# Designing a nanobody against a HicA toxin

The target is a HicA-family addiction module toxin from Fibrobacter, or possibly one domain of it. The binding site is a largely helical surface, where hydrophobic side chains sit among polar and charged ones, with further residues from nearby loops and strands.

Target sequence: MIYISADKRINDFCNALIRSGRWNYYRGGKHSILKHKAPTSRKALVVAITPSNGNTFKVLEREYNHYIRAFLIQTGVIIA

Starting nanobody: QVQLVESGGGSVQAGGSLRLSCAASGVTSSDYAMGWFRQAPGKQREFVAAILVLIGNTYYADSVKGRFTITRDNAKNTMYLQMDSLKPEDTAVYYCNALILLPGDGYAQYWGQGTQVTVSS

Modelled complex:
Amino acid sequence: MIYISADKRINDFCNALIRSGRWNYYRGGKHSILKHKAPTSRKALVVAITPSNGNTFKVLEREYNHYIRAFLIQTGVIIA
Amino acid sequence: QVQLVESGGGSVQAGGSLRLSCAASGVTSSDYAMGWFRQAPGKQREFVAAILVLIGNTYYADSVKGRFTITRDNAKNTMYLQMDSLKPEDTAVYYCNALILLPGDGYAQYWGQGTQVTVSS
């Protein structure tokens, strides 16, 4: 388990993605980045290390949901 | 290796309820989706519902919205489909499905053997 954020929800969420084997973690000064491992994917999730308000986790969830929904449509699992 | 085992199918009168279960084994990741598809005799297989394992977001076909509910028990690695207000047109073989994202640019889909749901008038 990697320490990413003081917010436990953000920490647990990001570690779950890293443990999936599909995301690489890159640490920065004020933000960290989770990049999808697929060579053709440009999907990245930007994570505030020190959240400035209560909506930081909701933004992260929304970005992930948007990414995965597009993939589910592309593969035909769901219909747009 | 991934295995999906469905249960909970059966016969019920219109307006009744059933709950389907799909137990997954061999999956080591939360970055995937699980769902249900169905196929009635003489029809193409159609999407019913899906759930994202990591965040719990759900998706439904328009024909089942408000009547069906997909949930997941993380401790048991089991997905459920609660089917309420069933109609004769819900009669089909229901298949559990998992979409596993591979590290590269690919994915794998896994299917259960199917469970029959029959709704009588």

Every structure and binding outcome here comes from prediction, and none has been measured. Residues are numbered sequentially along each chain, without an antibody numbering scheme. Mutations are always in the nanobody, whose binding loops are CDR1, CDR2 and CDR3. Each design is built on and compared with the baseline, the best design so far.

1. What happens with I55L and Y107R? I55 in CDR2 rests against target F13, Y64 and N65, and Y107 in CDR3 against target F71 and T75. Predicted affinity falls sharply, and no reliable binding pose emerges. Putting a charge against the target's F71 ring may be the larger disturbance, but the two effects cannot be separated.

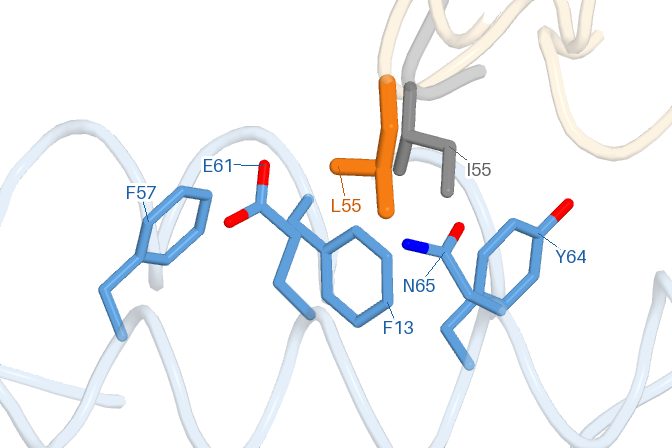
I55L beside target F13, F57, E61, Y64 and N65, with the old side chain gray, the new one orange and target residues blue. Here and below, any dashes link polar atoms that lie close in one sampled model; only those that persist from model to model count as bonds in the text.

2. How do S29K and L52G fare? S29 in CDR1 touches target S20 and hydrogen-bonds to R22, while L52 in CDR2 lies against target I68 and L72. The design is predicted to bind far worse and cannot be placed with confidence. Lysine may repel the target's arginine, and glycine removes a hydrophobic side chain altogether.

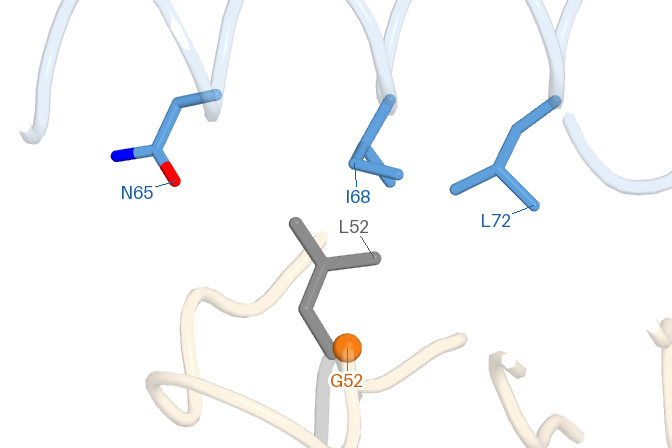
L52G with target N65, I68 and L72.

3. What about L52F, Y59Q, L101Q and D105L together? In CDR2, L52 touches target I68 and L72, and Y59 hydrogen-bonds to target N65 while touching R69, L72 and I78. In CDR3, L101 contacts target R22, I68 and F71, and D105 hydrogen-bonds to target T40. The combination is computed to be strongly unfavorable. Its pose is uncertain, though trading two packing residues for polar glutamines plausibly contributes.

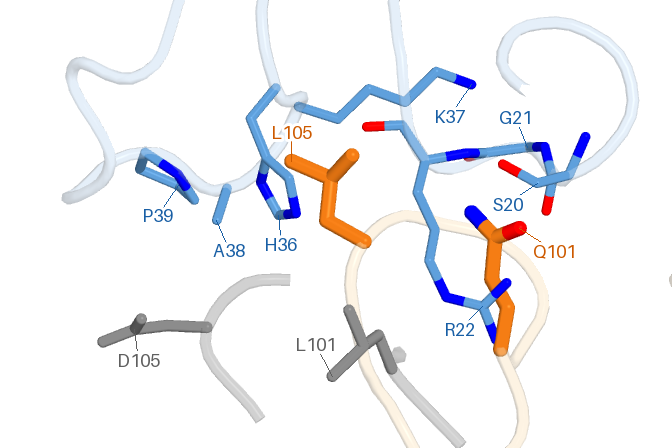
L101Q and D105L laid onto the baseline pose, near target R22, H36, K37, A38 and P39.

4. Do D105N and Y107D help or hurt? D105 bonds to target T40, and Y107 covers target F71 and T75. This nanobody is predicted to bind more weakly. There is no dependable pose to inspect, but a short, charged aspartate seems a poor substitute for a ring on a mostly nonpolar patch.

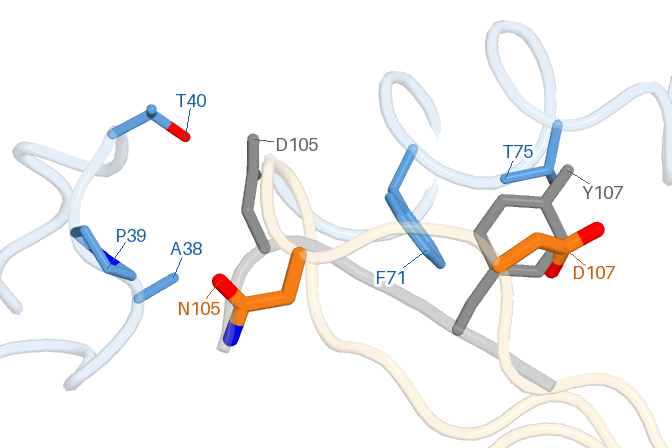
D105N and Y107D with target A38, P39, T40, F71 and T75.

5. How does CDR2 respond to I55W and N57S? I55 sits against target F13, Y64 and N65, and the nanobody's N57 hydrogen-bonds to that same N65. Predicted affinity falls steeply, leaving the complex poorly defined. Tryptophan may be too bulky here, and serine may be too short to keep the bond.

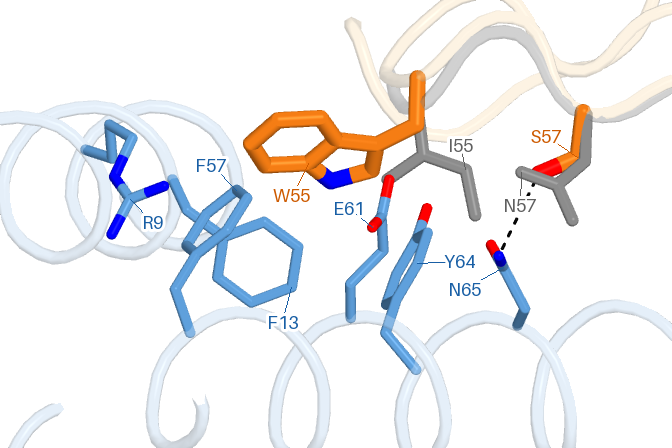
I55W and N57S among target R9, F13, F57, E61, Y64 and N65.

6. What comes of I55V with L99N? I55 contacts target F13, Y64 and N65, while L99 in CDR3 meets target F71, T75 and V77. The pair is computed to be very unfavorable, with no convincing pose. Valine is a modest change, so suspicion falls on the polar asparagine in hydrophobic surroundings, although neither is tested alone.

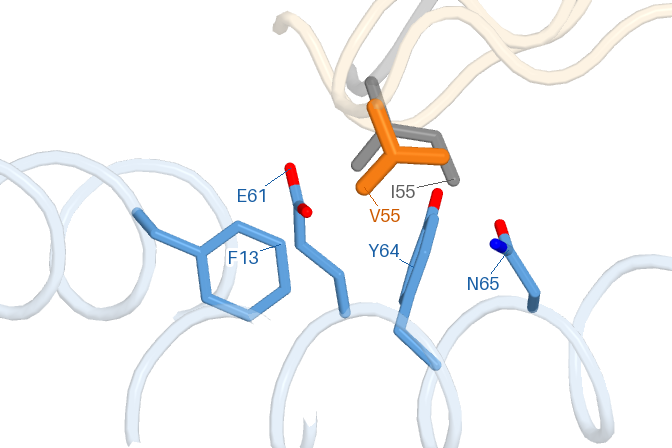
I55V with target F13, E61, Y64 and N65.

7. What if the same positions take I55T and L99I? Again, I55 starts against target F13, Y64 and N65, and L99 against target F71, T75 and V77. Predicted affinity rises, and both mutations enter the baseline. T55 touches target E61, Y64 and N65 and hydrogen-bonds to N65, while I99 rests on target V77. Elsewhere, the nanobody's D31 gains a hydrogen bond to target S20, and its N57 and Y59 lose their earlier bonds to N65. Threonine may suit this partly polar spot while isoleucine keeps position 99 hydrophobic, but the gain belongs to the pair.

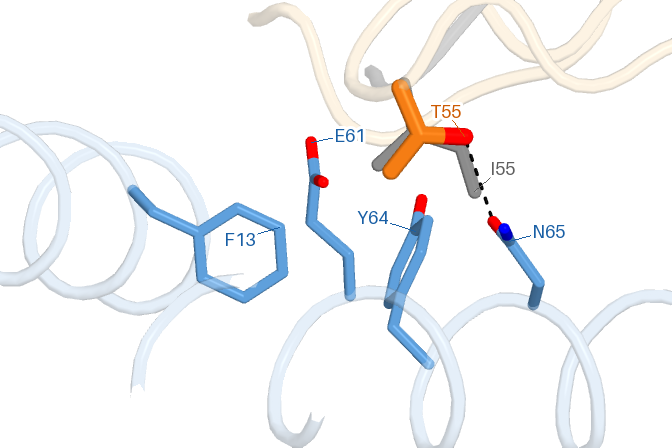
I55T with target F13, E61, Y64 and N65.

8. Where do A33V and Y59D lead? A33 in CDR1 has no consistent contact, while Y59 leans on target R69 and bonds to the backbone of N65. The design is predicted to bind more tightly and becomes the baseline. V33 now reaches target L72, and D59 forms a salt bridge with target R69. Either the added hydrophobic contact or the charge pairing could account for the gain.

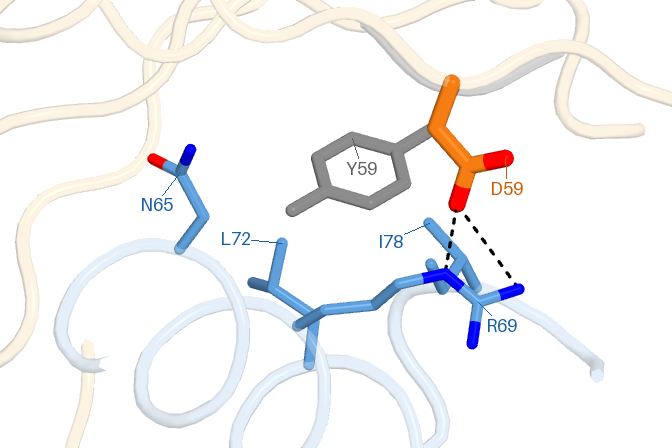
Y59D with target N65, R69, L72 and I78.

9. What is the effect of D31M and L101E? D31 in CDR1 hydrogen-bonds to target S20, W23 and Y64 and forms a salt bridge with R22. L101 touches target F71 and makes a backbone hydrogen bond to R22. Predicted affinity falls a long way, and no trustworthy pose remains. Methionine cannot reproduce aspartate's polar network, and glutamate probably sits poorly beside the target's F71.

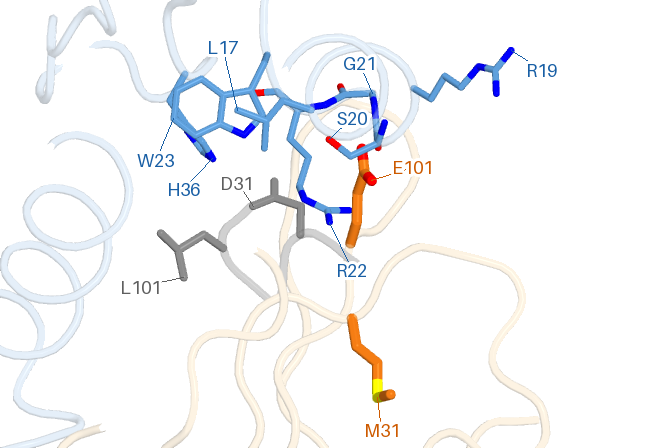
D31M and L101E laid onto the baseline pose, near target L17, S20, R22, W23 and H36.

10. How do two aromatic mutations, T55Y and L101F, perform? T55 bonds to target N65 beside E61 and Y64, and L101 contacts target F71 and R22. The nanobody is predicted to bind much more weakly, and its placement is uncertain. Crowding at position 55 would fit the earlier tryptophan result, though the phenylalanine could also contribute.

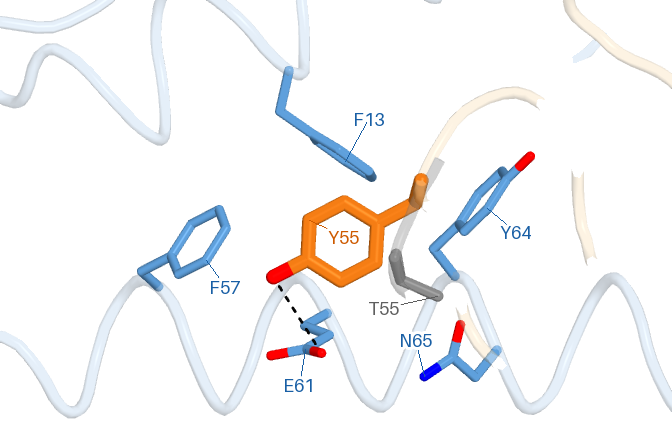
T55Y among target F13, F57, E61, Y64 and N65.

11. What does exchanging side chains through V33L and L52V do? V33 touches target L72, and L52 now spans target Y64, N65 and I68. The exchange is computed to be unfavorable. L33 reaches both I68 and L72 on the target, but V52 keeps only Y64. Extra reach at position 33 apparently does not make up for a shorter side chain at 52.

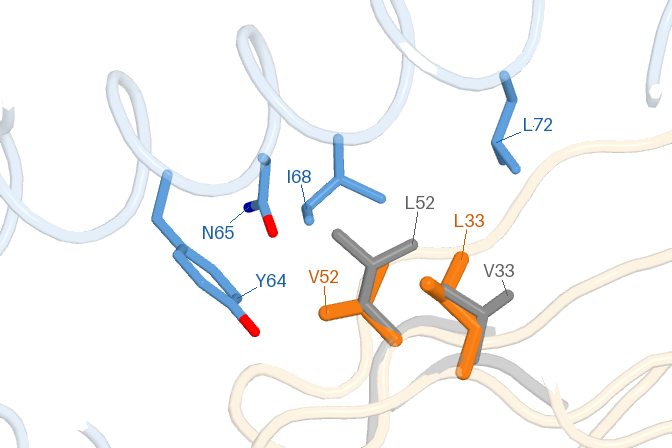
L52V and V33L with target Y64, N65, I68 and L72.

12. What follows from D31E, T55I, N57G and D59Y? D31 bonds to target S20, R22, W23 and Y64, T55 and N57 both meet target N65, and D59 pairs with target R69. This design is predicted to bind far worse. E31 keeps much of its network, but the hydrogen bond from position 55 and the R69 salt bridge disappear, and G57 only grazes target N65. The nanobody's S29 and L101 also lose their bonds to target R22. These polar losses probably outweigh a few new contacts at target A16.

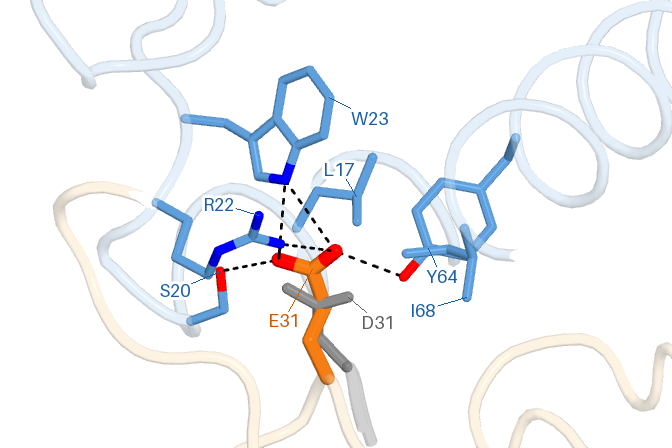
D31E with target L17, S20, R22, W23, Y64 and I68.

13. Do S30G and Y107H make a difference? S30 in CDR1 just brushes target A16, while Y107 lies across target F71, T75 and V77. Predicted affinity falls. G30 has no lasting contact and H107 keeps all three partners, so the contacts do not readily explain the result. A smaller ring or a more flexible CDR1 might be responsible.

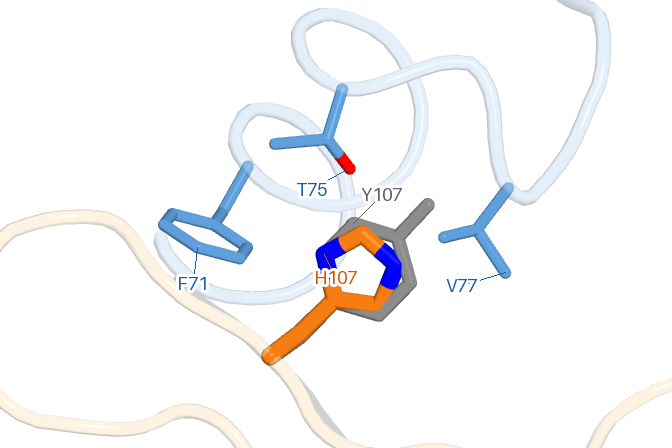
Y107H with target F71, T75 and V77.

14. How does T55F do alongside P103R? T55 contacts target E61, Y64 and N65, and P103 in CDR3 rests against target R22 and K37. The pair is computed to be highly unfavorable and yields no reliable pose. A ring may again crowd position 55, while arginine would bring positive charge near two basic target residues.

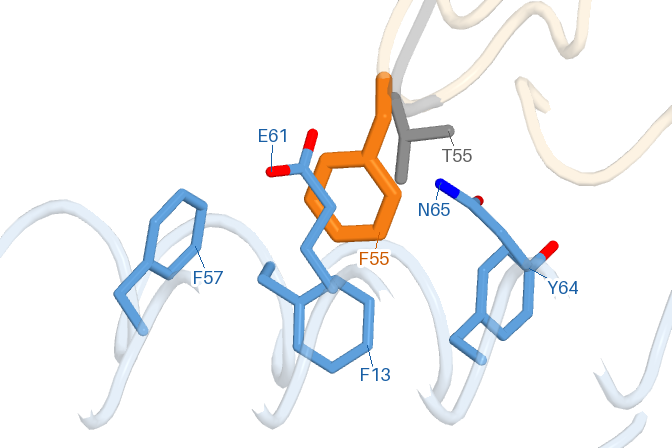
T55F among target F13, F57, E61, Y64 and N65.

15. What happens with S29D, L101Y, P103S and Y107W? S29 contacts target S20 and R22, L101 target R22 and F71, P103 target R22 and K37, and Y107 target F71, T75 and V77. The design is predicted to bind better, and all four mutations join the baseline. D29 forms a salt bridge with target R22. Y101 keeps the old partners and extends to target H36, K37 and A38, hydrogen-bonding to the A38 backbone. W107 adds target I68 and L72 and a hydrogen bond to T75, while S103 makes no consistent contact. Charge pairing and broader aromatic packing are plausible reasons, but no single mutation can be credited.

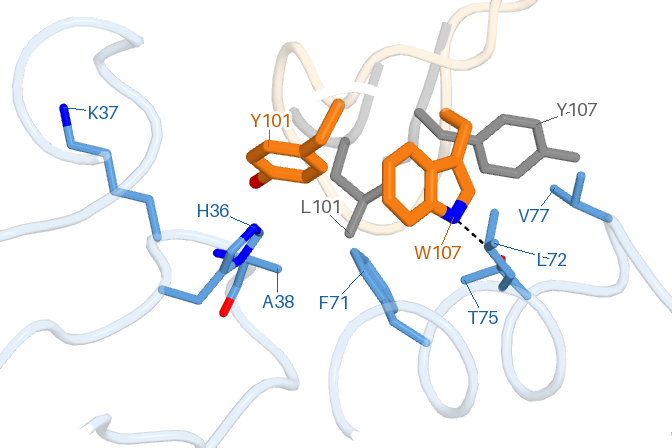
L101Y and Y107W with target H36, K37, A38, F71, L72, T75 and V77.

16. Where do D31E, N57I, D59G and Y101W take the design? D31 hydrogen-bonds to target S20, W23 and Y64, N57 touches target N65, D59 pairs with target R69, and Y101 reaches target H36 through A38. Predicted affinity falls sharply, and the pose shifts. E31 keeps its hydrogen bonds and I57 still meets target N65, but G59 loses the salt bridge. W101 gives up target H36 through A38 for Y67 and I68. Losing both the charge pair and tyrosine's hydrogen bond is a likely cost.

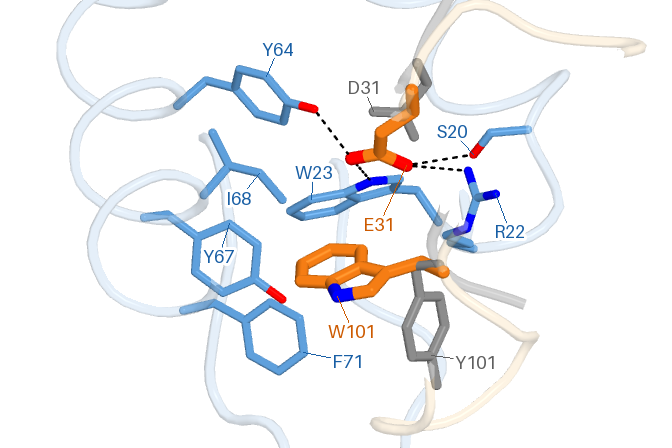
D31E and Y101W with target S20, R22, W23, Y64, Y67, I68 and F71.

17. What do D29L and N57F bring? D29 touches target S20 and pairs with R22, while N57 rests on target N65. The nanobody is predicted to bind much more weakly. L29 keeps the S20 contact but cannot form the salt bridge, F57 adds a contact with target R69, and Y101 loses touch with target K37. Hydrophobic bulk appears to be a poor trade at these polar spots.

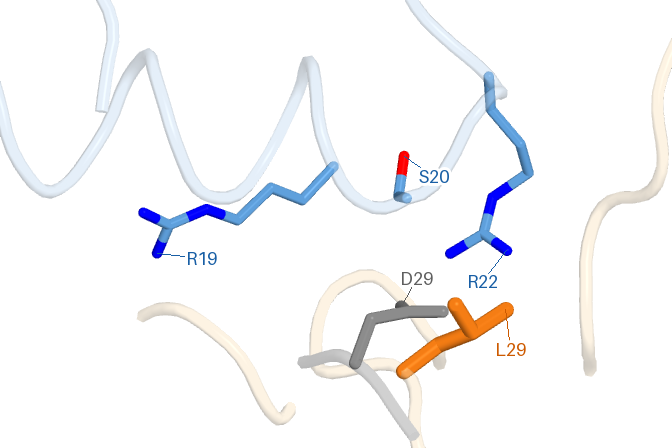
D29L with target R19, S20 and R22.

The best design overall is design 15, which carries S29D, A33V, I55T, Y59D, L99I, L101Y, P103S and Y107W. It is predicted to bind far better than the starting nanobody, and its interface is modelled with confidence.

Final nanobody: QVQLVESGGGSVQAGGSLRLSCAASGVTDSDYVMGWFRQAPGKQREFVAAILVLTGNTDYADSVKGRFTITRDNAKNTMYLQMDSLKPEDTAVYYCNAIIYLSGDGWAQYWGQGTQVTVSS

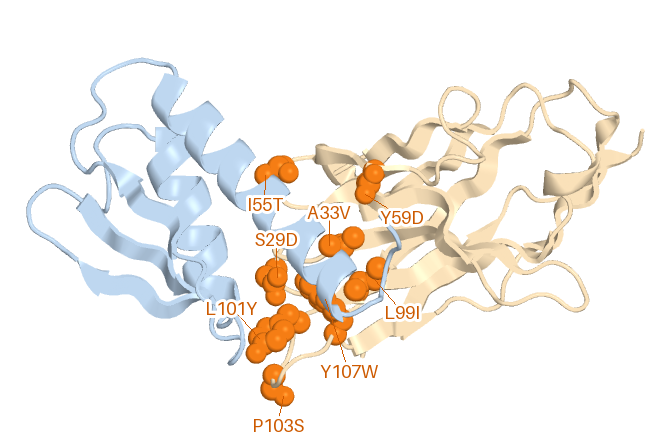
The whole final complex, with the target pale blue, the nanobody pale orange and side chains that differ from the start as orange spheres.

Against this target, the predictions favor hydrophobic packing on the helices, supported by well-matched polar contacts. The nanobody's V33, L52, L54 and W107 together cover target F13, L17, Y64, I68, F71 and L72. Its I99 and framework residues F37 and F47 cover target V77 and I78. The favored aromatics in CDR3 both pack and hydrogen-bond: tryptophan at 107 bonds to target T75, and tyrosine at 101 to the backbone of target A38.

For the polar contacts, the predictions favor aspartate at nanobody positions 29 and 59, opposite target R22 and R69, and at 31, where it bonds to target S20, W23 and Y64. A small threonine at 55 and the original asparagine at 57 suit the area around target N65. The predictions argue against aromatic rings at 55, shortening L52, replacing D31, a polar residue at 99, charges at 101 or 107, and positive side chains near target R22. Because every design changes several residues at once, each of these preferences is an inference from combinations.